The target was a nuclear transport factor 2 family protein from Maribacter.

Target sequence: MRRLFTTILLVSFLCSFSQTQEEAVKNTVDSFFESFHGRDAKGMQKWIHKDAVLRRTAPNENGIQALRVQNFDDLINGVASIPETTLFEEKLLSYTVQVDGPLAHVWTPYEFWMDNKLHHAGANSIQLFLEDGVWKIIYLVDSRTVEGATD

Starting nanobody binder: QVQLVESGGGPVEAGGSLRLSCAASGRSSGTVAMAWFRQAPGKEREFLSVLKYYAGSTSIADSVKGRFTMSRDPAKITVYLQMNGLKPEDTAVYYCAATDDILVWRWDRPEYYYDWGQGTQVTVSS

Predicted complex (target, then binder):
């Protein structure tokens, strides 16, 4: 009986630890996008590692998918500069979270809306690192694979 | 994808004026801003002006402020560059560009514009 209780307690602790880290990772992603929607430059910076990488795959002028090189400072400043009269939202449709020690990955399909109209859609591939007890984004690649309708 | 066609270039005497037009065609529901650039021989493309559709605002580069004005046709997907007090150093190929990315900050950077016209030549004689 004592060995069975010890085994059950160890398994329960490990399950709780893993679920807690997955929740913490998801909370970093959600907190970043909450700050994004609020045009909050300092709030966004809080969740991004200083050396984080930003990339996008999107169509070029010929409609062929290409890699766009961007950076988080420009994204943050760009978001913060959007007038209050412009509505925008990145809707995260679902989350697939993987955690291994201080490394995490989040896959989240998204829709980007402007002024209550779908602008584009795709998916985010987000890598995170646990630094000093805080999950920080170290890499974000999104894709733009669906264009919004014009009418 | 959007196709951009510039027009209105040509020869002009110093002190003169020109109005450039950029007509957009195709499906461009994603376009959030349009800009004017120019490129003189042997130089990099220089930012002149940007019009942000979502903000209803324009910005003009300091080098041409007071002489150049950007505007749009509210009834059409067309933007204009009014150029007054032209100088020989304004001689360049003038380009229209468009972007579909509201999240850029460096509106003066050509790499953030993903659609480009073929350009129109402006030649200012003394």

None of these binders was made or assayed, so every structure and every effect on binding is a prediction.

The first mutant carried I102L in the binder's CDR3, where Ile102 lay against the target's Ile82, Phe112 and Met114. Once I102L was introduced, the predicted interaction persisted essentially unaltered, and the starting design remained the parent sequence. Leu102 met the same residues. Leucine is as large and as nonpolar as isoleucine, differing in where it branches, which probably let it serve this hydrophobic patch about as well in this background.

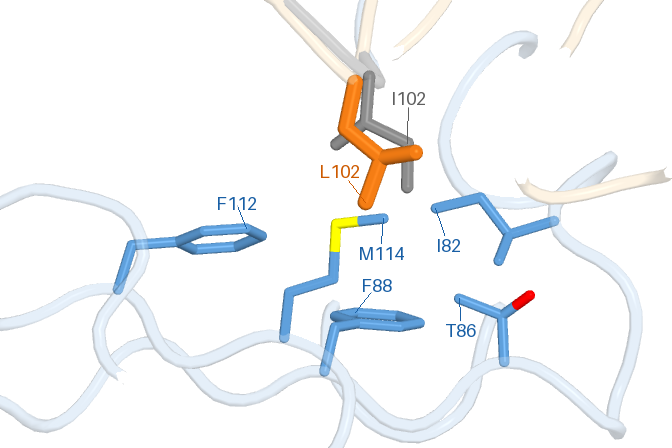
The I102L edit, with the old side chain in gray, the new one in orange, and the target's Ile82, Phe112, Met114 and their neighbors in blue. Dashes in these pictures mark polar contacts in a single prediction; some don't hold up in repeat predictions, and the text doesn't count them.

Next came V32W in CDR1, where the small side chain of Val32 rested on the target's Met114. The computed binding outlook was strongly negative, and the edit was dropped. The mutant could not be placed on the target with any confidence, so there were no new contacts to read. I suspect the indole ring was too bulky for the space that valine had occupied.

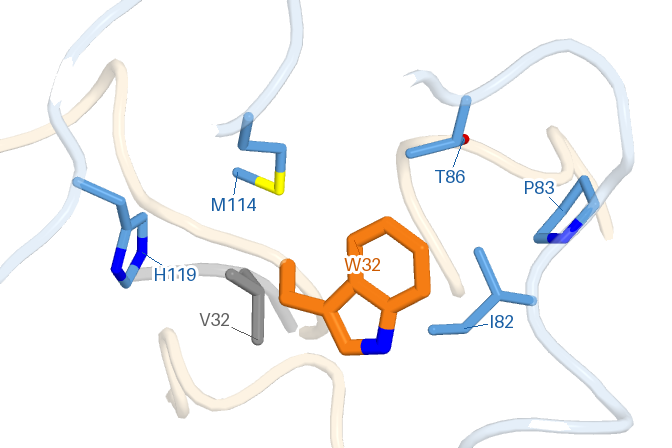
The V32W edit, shown with the target's Ile82, Pro83, Thr86, Met114 and His119.

R27Y, also in CDR1, replaced an arginine that leaned on the target's Thr150. My reading of the prediction was that it left binding about unchanged, so the parent sequence stood. Tyr27 lay against the target's Glu147 instead, and a backbone hydrogen bond between the binder's framework Trp116 and the target's Glu61 disappeared. The positive charge at position 27 apparently supplied nothing indispensable.

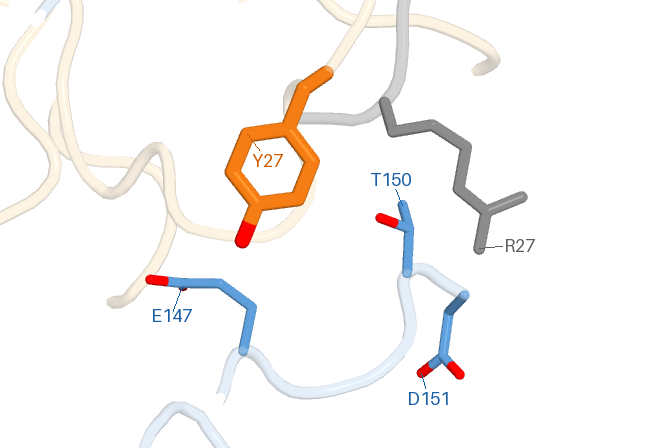
The R27Y edit beside the target's Glu147, Thr150 and Asp151.

A little further along the loop, S29N changed a serine that hydrogen-bonded to the backbone of the target's Gly148 and touched Thr150. The binder bearing S29N was predicted to perform like the parent sequence and was not kept. Asn29 still touched Thr150, but its hydrogen bond went to the backbone of the target's Ala149. That looked like an even trade between similar polar contacts.

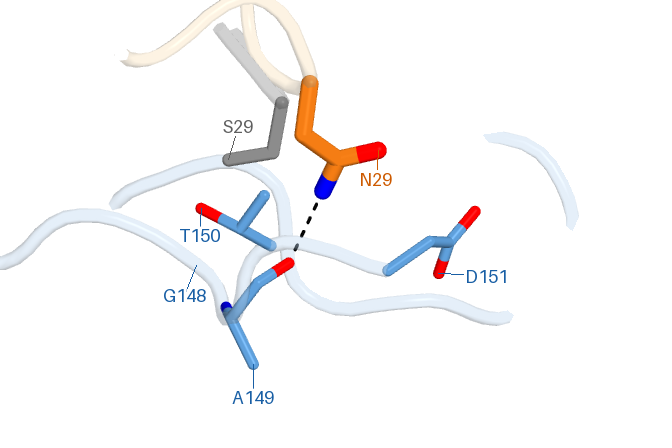
The S29N edit along the target's Gly148, Ala149, Thr150 and Asp151.

S29G removed that serine's side chain altogether, and with it the hydroxyl near the target's Gly148 and Thr150. Grafting it onto the parent sequence left the modelled grip much as it was, and serine stayed. Gly29 made no hydrogen bond and only grazed Thr150. Since the bond could be moved or deleted with little effect, it was probably worth little, as is common when water can satisfy the same groups.

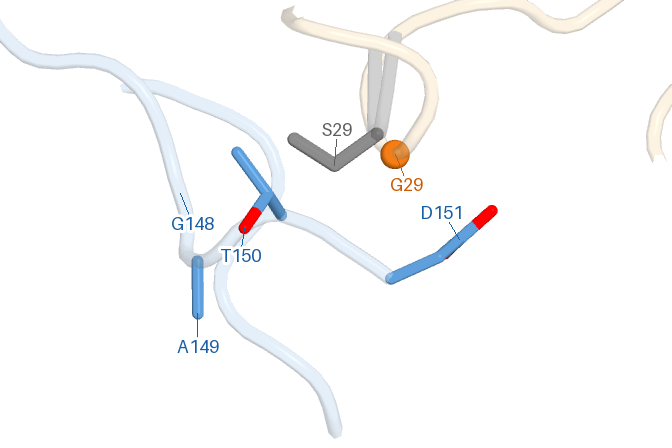
The S29G edit with the target's stretch from Gly148 to Asp151.

In CDR3, V104D put a negative charge in place of a valine that just brushed the target's Gly78. With V104D in place, the predicted interaction weakened, and the edit was discarded. Asp104 formed a salt bridge with the target's Arg68, but the binder's Asp100 lost its own bridge to that arginine and its backbone hydrogen bond to the target's Arg144. Asp100 now sat against the target's His119, making a backbone hydrogen bond there, and came close to the like charge of Glu147. The binder's Gly30, meanwhile, lost its bond to His119. The new carboxylate seemed to have competed for an arginine that was already engaged, unsettling the surrounding network.

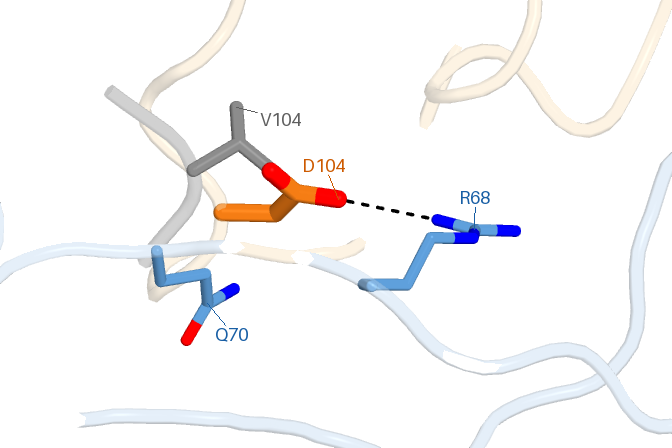
The V104D edit near the target's Arg68 and Gln70, with the old binder laid onto the new pose.

D100E lengthened Asp100 itself, the CDR3 residue that formed salt bridges with the target's Arg68 and Arg144 while also resting on Arg144 and making a backbone hydrogen bond to it. My expectation from the model was weaker binding, so aspartate stayed. Glu100 retained only the backbone hydrogen bond, and the binder's Trp116 again let go of the target's Glu61. The charge was the same, but the extra methylene presumably carried it away from the spot where it could reach both arginines.

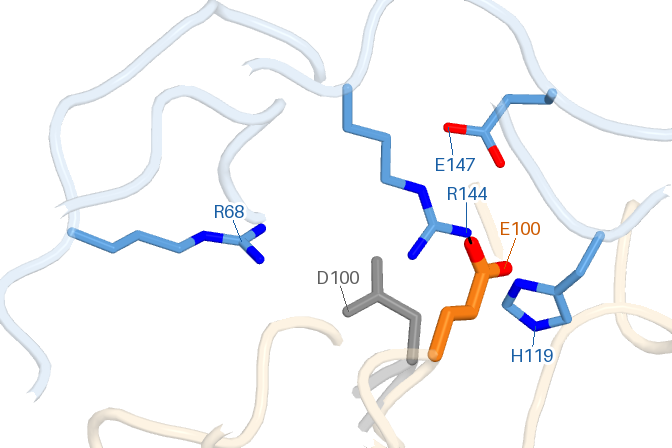
The D100E edit among the target's Arg68, His119, Arg144 and Glu147.

R106H altered a CDR3 arginine that formed a salt bridge with Asp74, on a helix of the target. The binder bearing R106H outperformed the parent sequence in the prediction and took its place. His106 held Asp74 through a hydrogen bond, and over in CDR1 the binder's Ser28 gained a hydrogen bond to the target's Asp151. These contacts did not fully explain why giving up a salt bridge should help. One possibility is that histidine, being shorter and less flexible, cost less to hold in position.

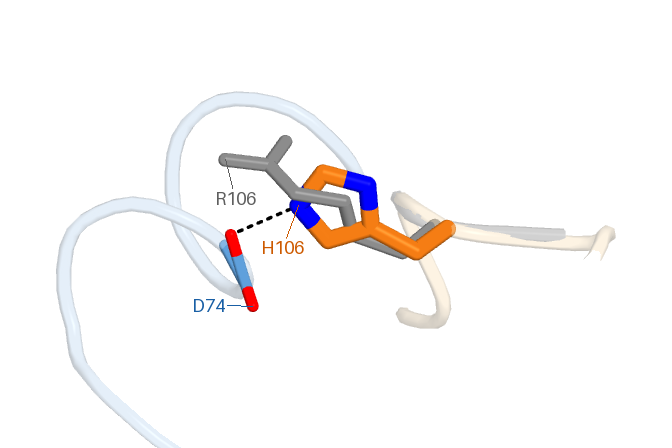
The R106H edit opposite the target's Asp74.

With His106 now carried forward, D101Q neutralized a CDR3 aspartate that paired with the target's Arg56 and hydrogen-bonded to Gln70. Adding it to the parent sequence greatly loosened the predicted grip, and it was rejected. No reliable bound arrangement emerged. Glutamine can make hydrogen bonds but not a salt bridge, so loss of the charge facing Arg56 was a plausible cause, although the added length could also have mattered.

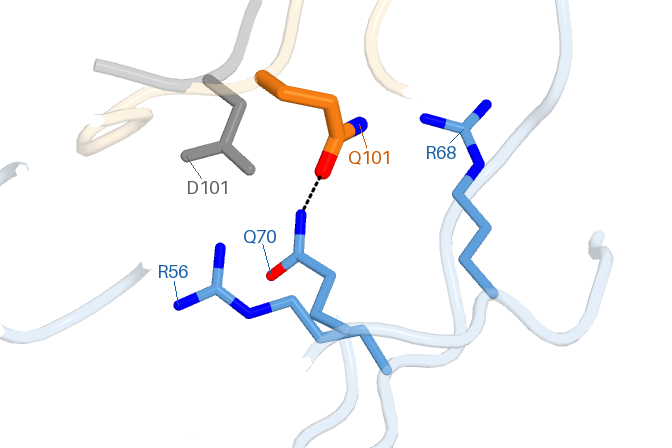
The D101Q edit, shown with the target's Arg56, Arg68 and Gln70.

W105E replaced the CDR3 tryptophan that lay across the target's helical residues Asp74, Asn77, Gly78 and Ser81. Once it was introduced, the modelled interaction weakened sharply, and tryptophan was retained. Glu105 still touched Asp74 and Asn77, even hydrogen-bonding to the latter, but it left Gly78 and Ser81 and set a negative charge beside that of Asp74. The binder also lost the hydrogen bonds from its Ser28 to the target's Asp151 and from its Asp101 to Gln70. A glycine leaves a shallow hollow on a helix that suits a flat ring, so the mutant probably suffered from both lost packing and repulsion.

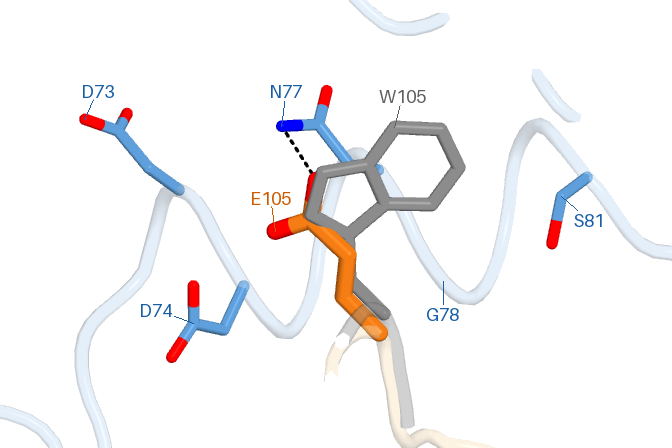
The W105E edit against the target's Asp73, Asp74, Asn77, Gly78 and Ser81.

I102L then came up again, this time alongside His106, with Ile102 still seated on the target's Ile82, Phe112 and Met114. Here the predicted binding outlook was negative, and isoleucine stayed. Leu102 kept the same partners, while the bond between the binder's Ser28 and the target's Asp151 was lost. The local contacts offered no explanation for the decline, but an edit that had been neutral in one background evidently need not be neutral in another.

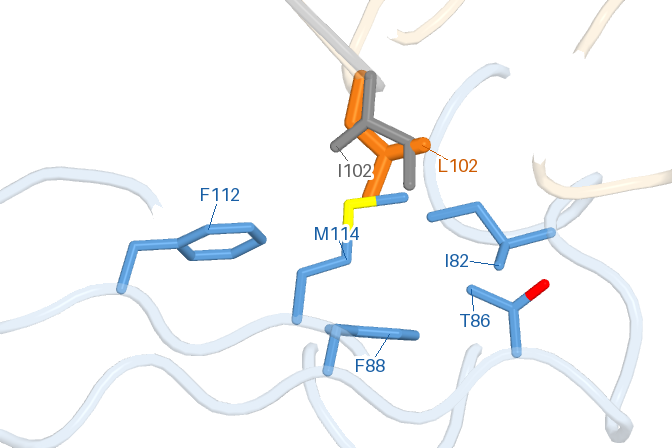
The I102L edit in the His106 background, with the target's Ile82, Thr86, Phe88, Phe112 and Met114.

In CDR2, Y54M exchanged a tyrosine that rested on the target's Pro83 and Thr86 and made a backbone hydrogen bond to Thr86. I took from the prediction that Y54M weakened binding severely, and it went no further. The position of the binder was too uncertain for contacts to be assigned. Aromatic rings stack well on proline, and a flexible methionine, though hydrophobic, likely could not stand in for that rigid, flat face.

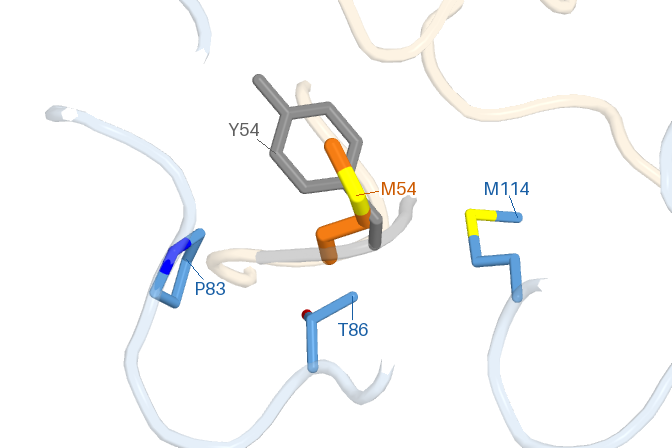
The Y54M edit near the target's Pro83, Thr86 and Met114.

D100E also recurred on the His106 parent sequence, in which Asp100 still bridged the target's Arg68 and Arg144. The binder bearing it was again computed to underperform and was set aside. This time Glu100 kept the packing and salt bridge with Arg144, but lost Arg68 and the backbone hydrogen bond, and it approached the negative charge of the target's Glu147. The binder's Ser28 also parted from the target's Asp151. Both glutamate mutants lacked the bridge to Arg68, suggesting that the shorter aspartate was better matched to the spacing of the arginines.

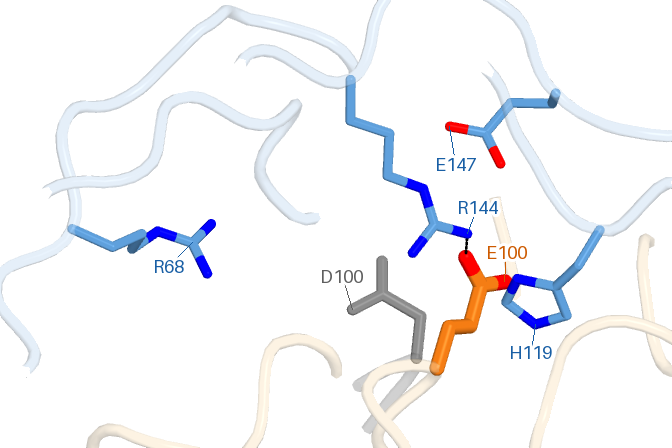
The D100E edit in the His106 background, with the target's Arg68, His119, Arg144 and Glu147.

G30N added a side chain to a CDR1 glycine that made a backbone hydrogen bond to the target's His119. Grafting it onto the parent sequence left the expected grip about the same, so it was not adopted. Asn30 preserved that bond, settled against His119 and hydrogen-bonded to the target's Glu147, while the link from the binder's Ser28 to Asp151 vanished. The new contacts may simply have been offset by that loss or by the cost of stripping water from polar groups.

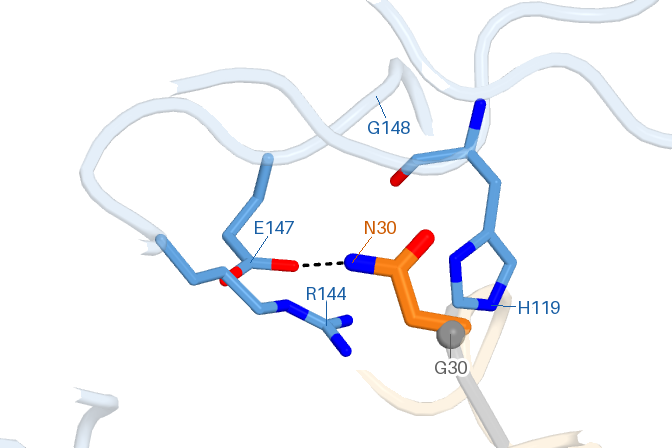
The G30N edit beside the target's His119, Arg144, Glu147 and Gly148.

Back in CDR3, L103F enlarged a leucine that, in the current parent sequence, touched the target's Phe36 and Leu75. Once L103F was introduced, the predicted interaction strengthened, and this mutant became the parent sequence. Phe103 kept those partners and also reached the target's Val79, Ile82, Phe88 and Phe112. The ring appeared to fill a hydrophobic, partly aromatic pocket that leucine had occupied incompletely. The gain came despite the loss of hydrogen bonds from the binder's Ser28 and Ser29 to the target's Asp151 and Ala149, respectively, which argued that those bonds were dispensable.

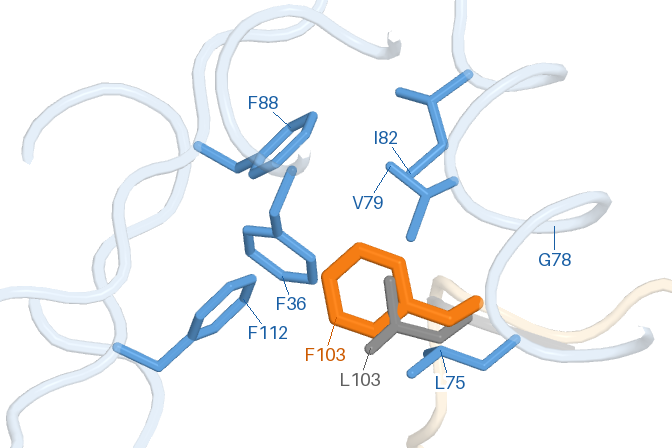
The L103F edit among the target's Phe36, Leu75, Val79, Ile82, Phe88 and Phe112.

F103Y added a hydroxyl to that ring, which was surrounded by the target's Phe36, Leu75, Val79, Ile82, Phe88 and Phe112. The modelled outlook for binding was negative, and phenylalanine was kept. Tyr103 maintained contact with Phe36, Leu75, Val79 and Phe112 but no longer reached Ile82 or Phe88. A hydroxyl is costly to bury in nonpolar surroundings, and accommodating it may have shifted the ring out of its closest fit.

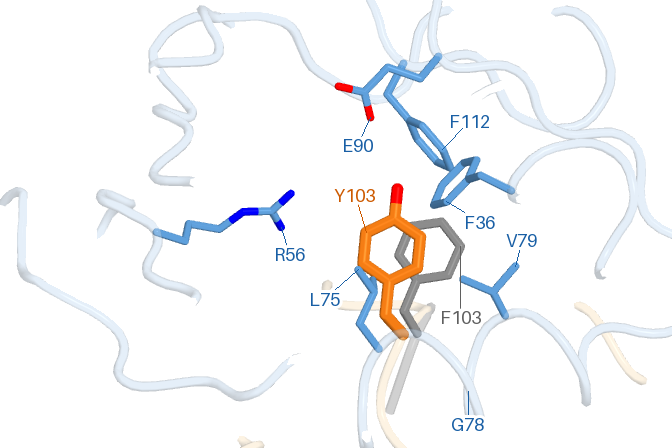
The F103Y edit with the target's Phe36, Arg56, Leu75, Val79, Glu90 and Phe112.

The best design overall was R106H+L103F, which had a confidently modelled interface and was predicted to bind far better than the starting nanobody.

Final sequence: QVQLVESGGGPVEAGGSLRLSCAASGRSSGTVAMAWFRQAPGKEREFLSVLKYYAGSTSIADSVKGRFTMSRDPAKITVYLQMNGLKPEDTAVYYCAATDDIFVWHWDRPEYYYDWGQGTQVTVSS

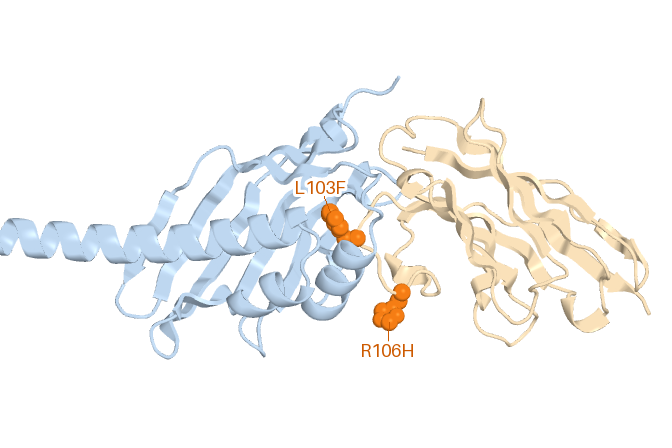
The whole final complex, with the target in pale blue, the binder in pale orange and the side chains changed by R106H+L103F as orange spheres.

For this target, the predictions favored a binder that leads with a hydrophobic CDR3. Position 103 did best with phenylalanine in the pocket around the target's Phe36, Phe88 and Phe112, position 102 with isoleucine beside it, and position 105 with tryptophan over the target's Gly78. At position 106, histidine was preferred to arginine as a partner for the target's Asp74. Aspartate was favored at position 100, between the target's Arg68 and Arg144, and also at 101, although the contacts of Asp101 no longer appeared in the final model. Outside CDR3, the binder fared best with an aromatic Tyr54 against the target's Pro83 and a compact Val32 against Met114, whereas positions 27, 29 and 30 accepted the edits tried without benefit. The predictions argued against great bulk at 32, loss of the ring at 54, a longer acid at 100, a neutral amide at 101, a hydroxyl on the ring at 103, and new negative charge at 104 or 105.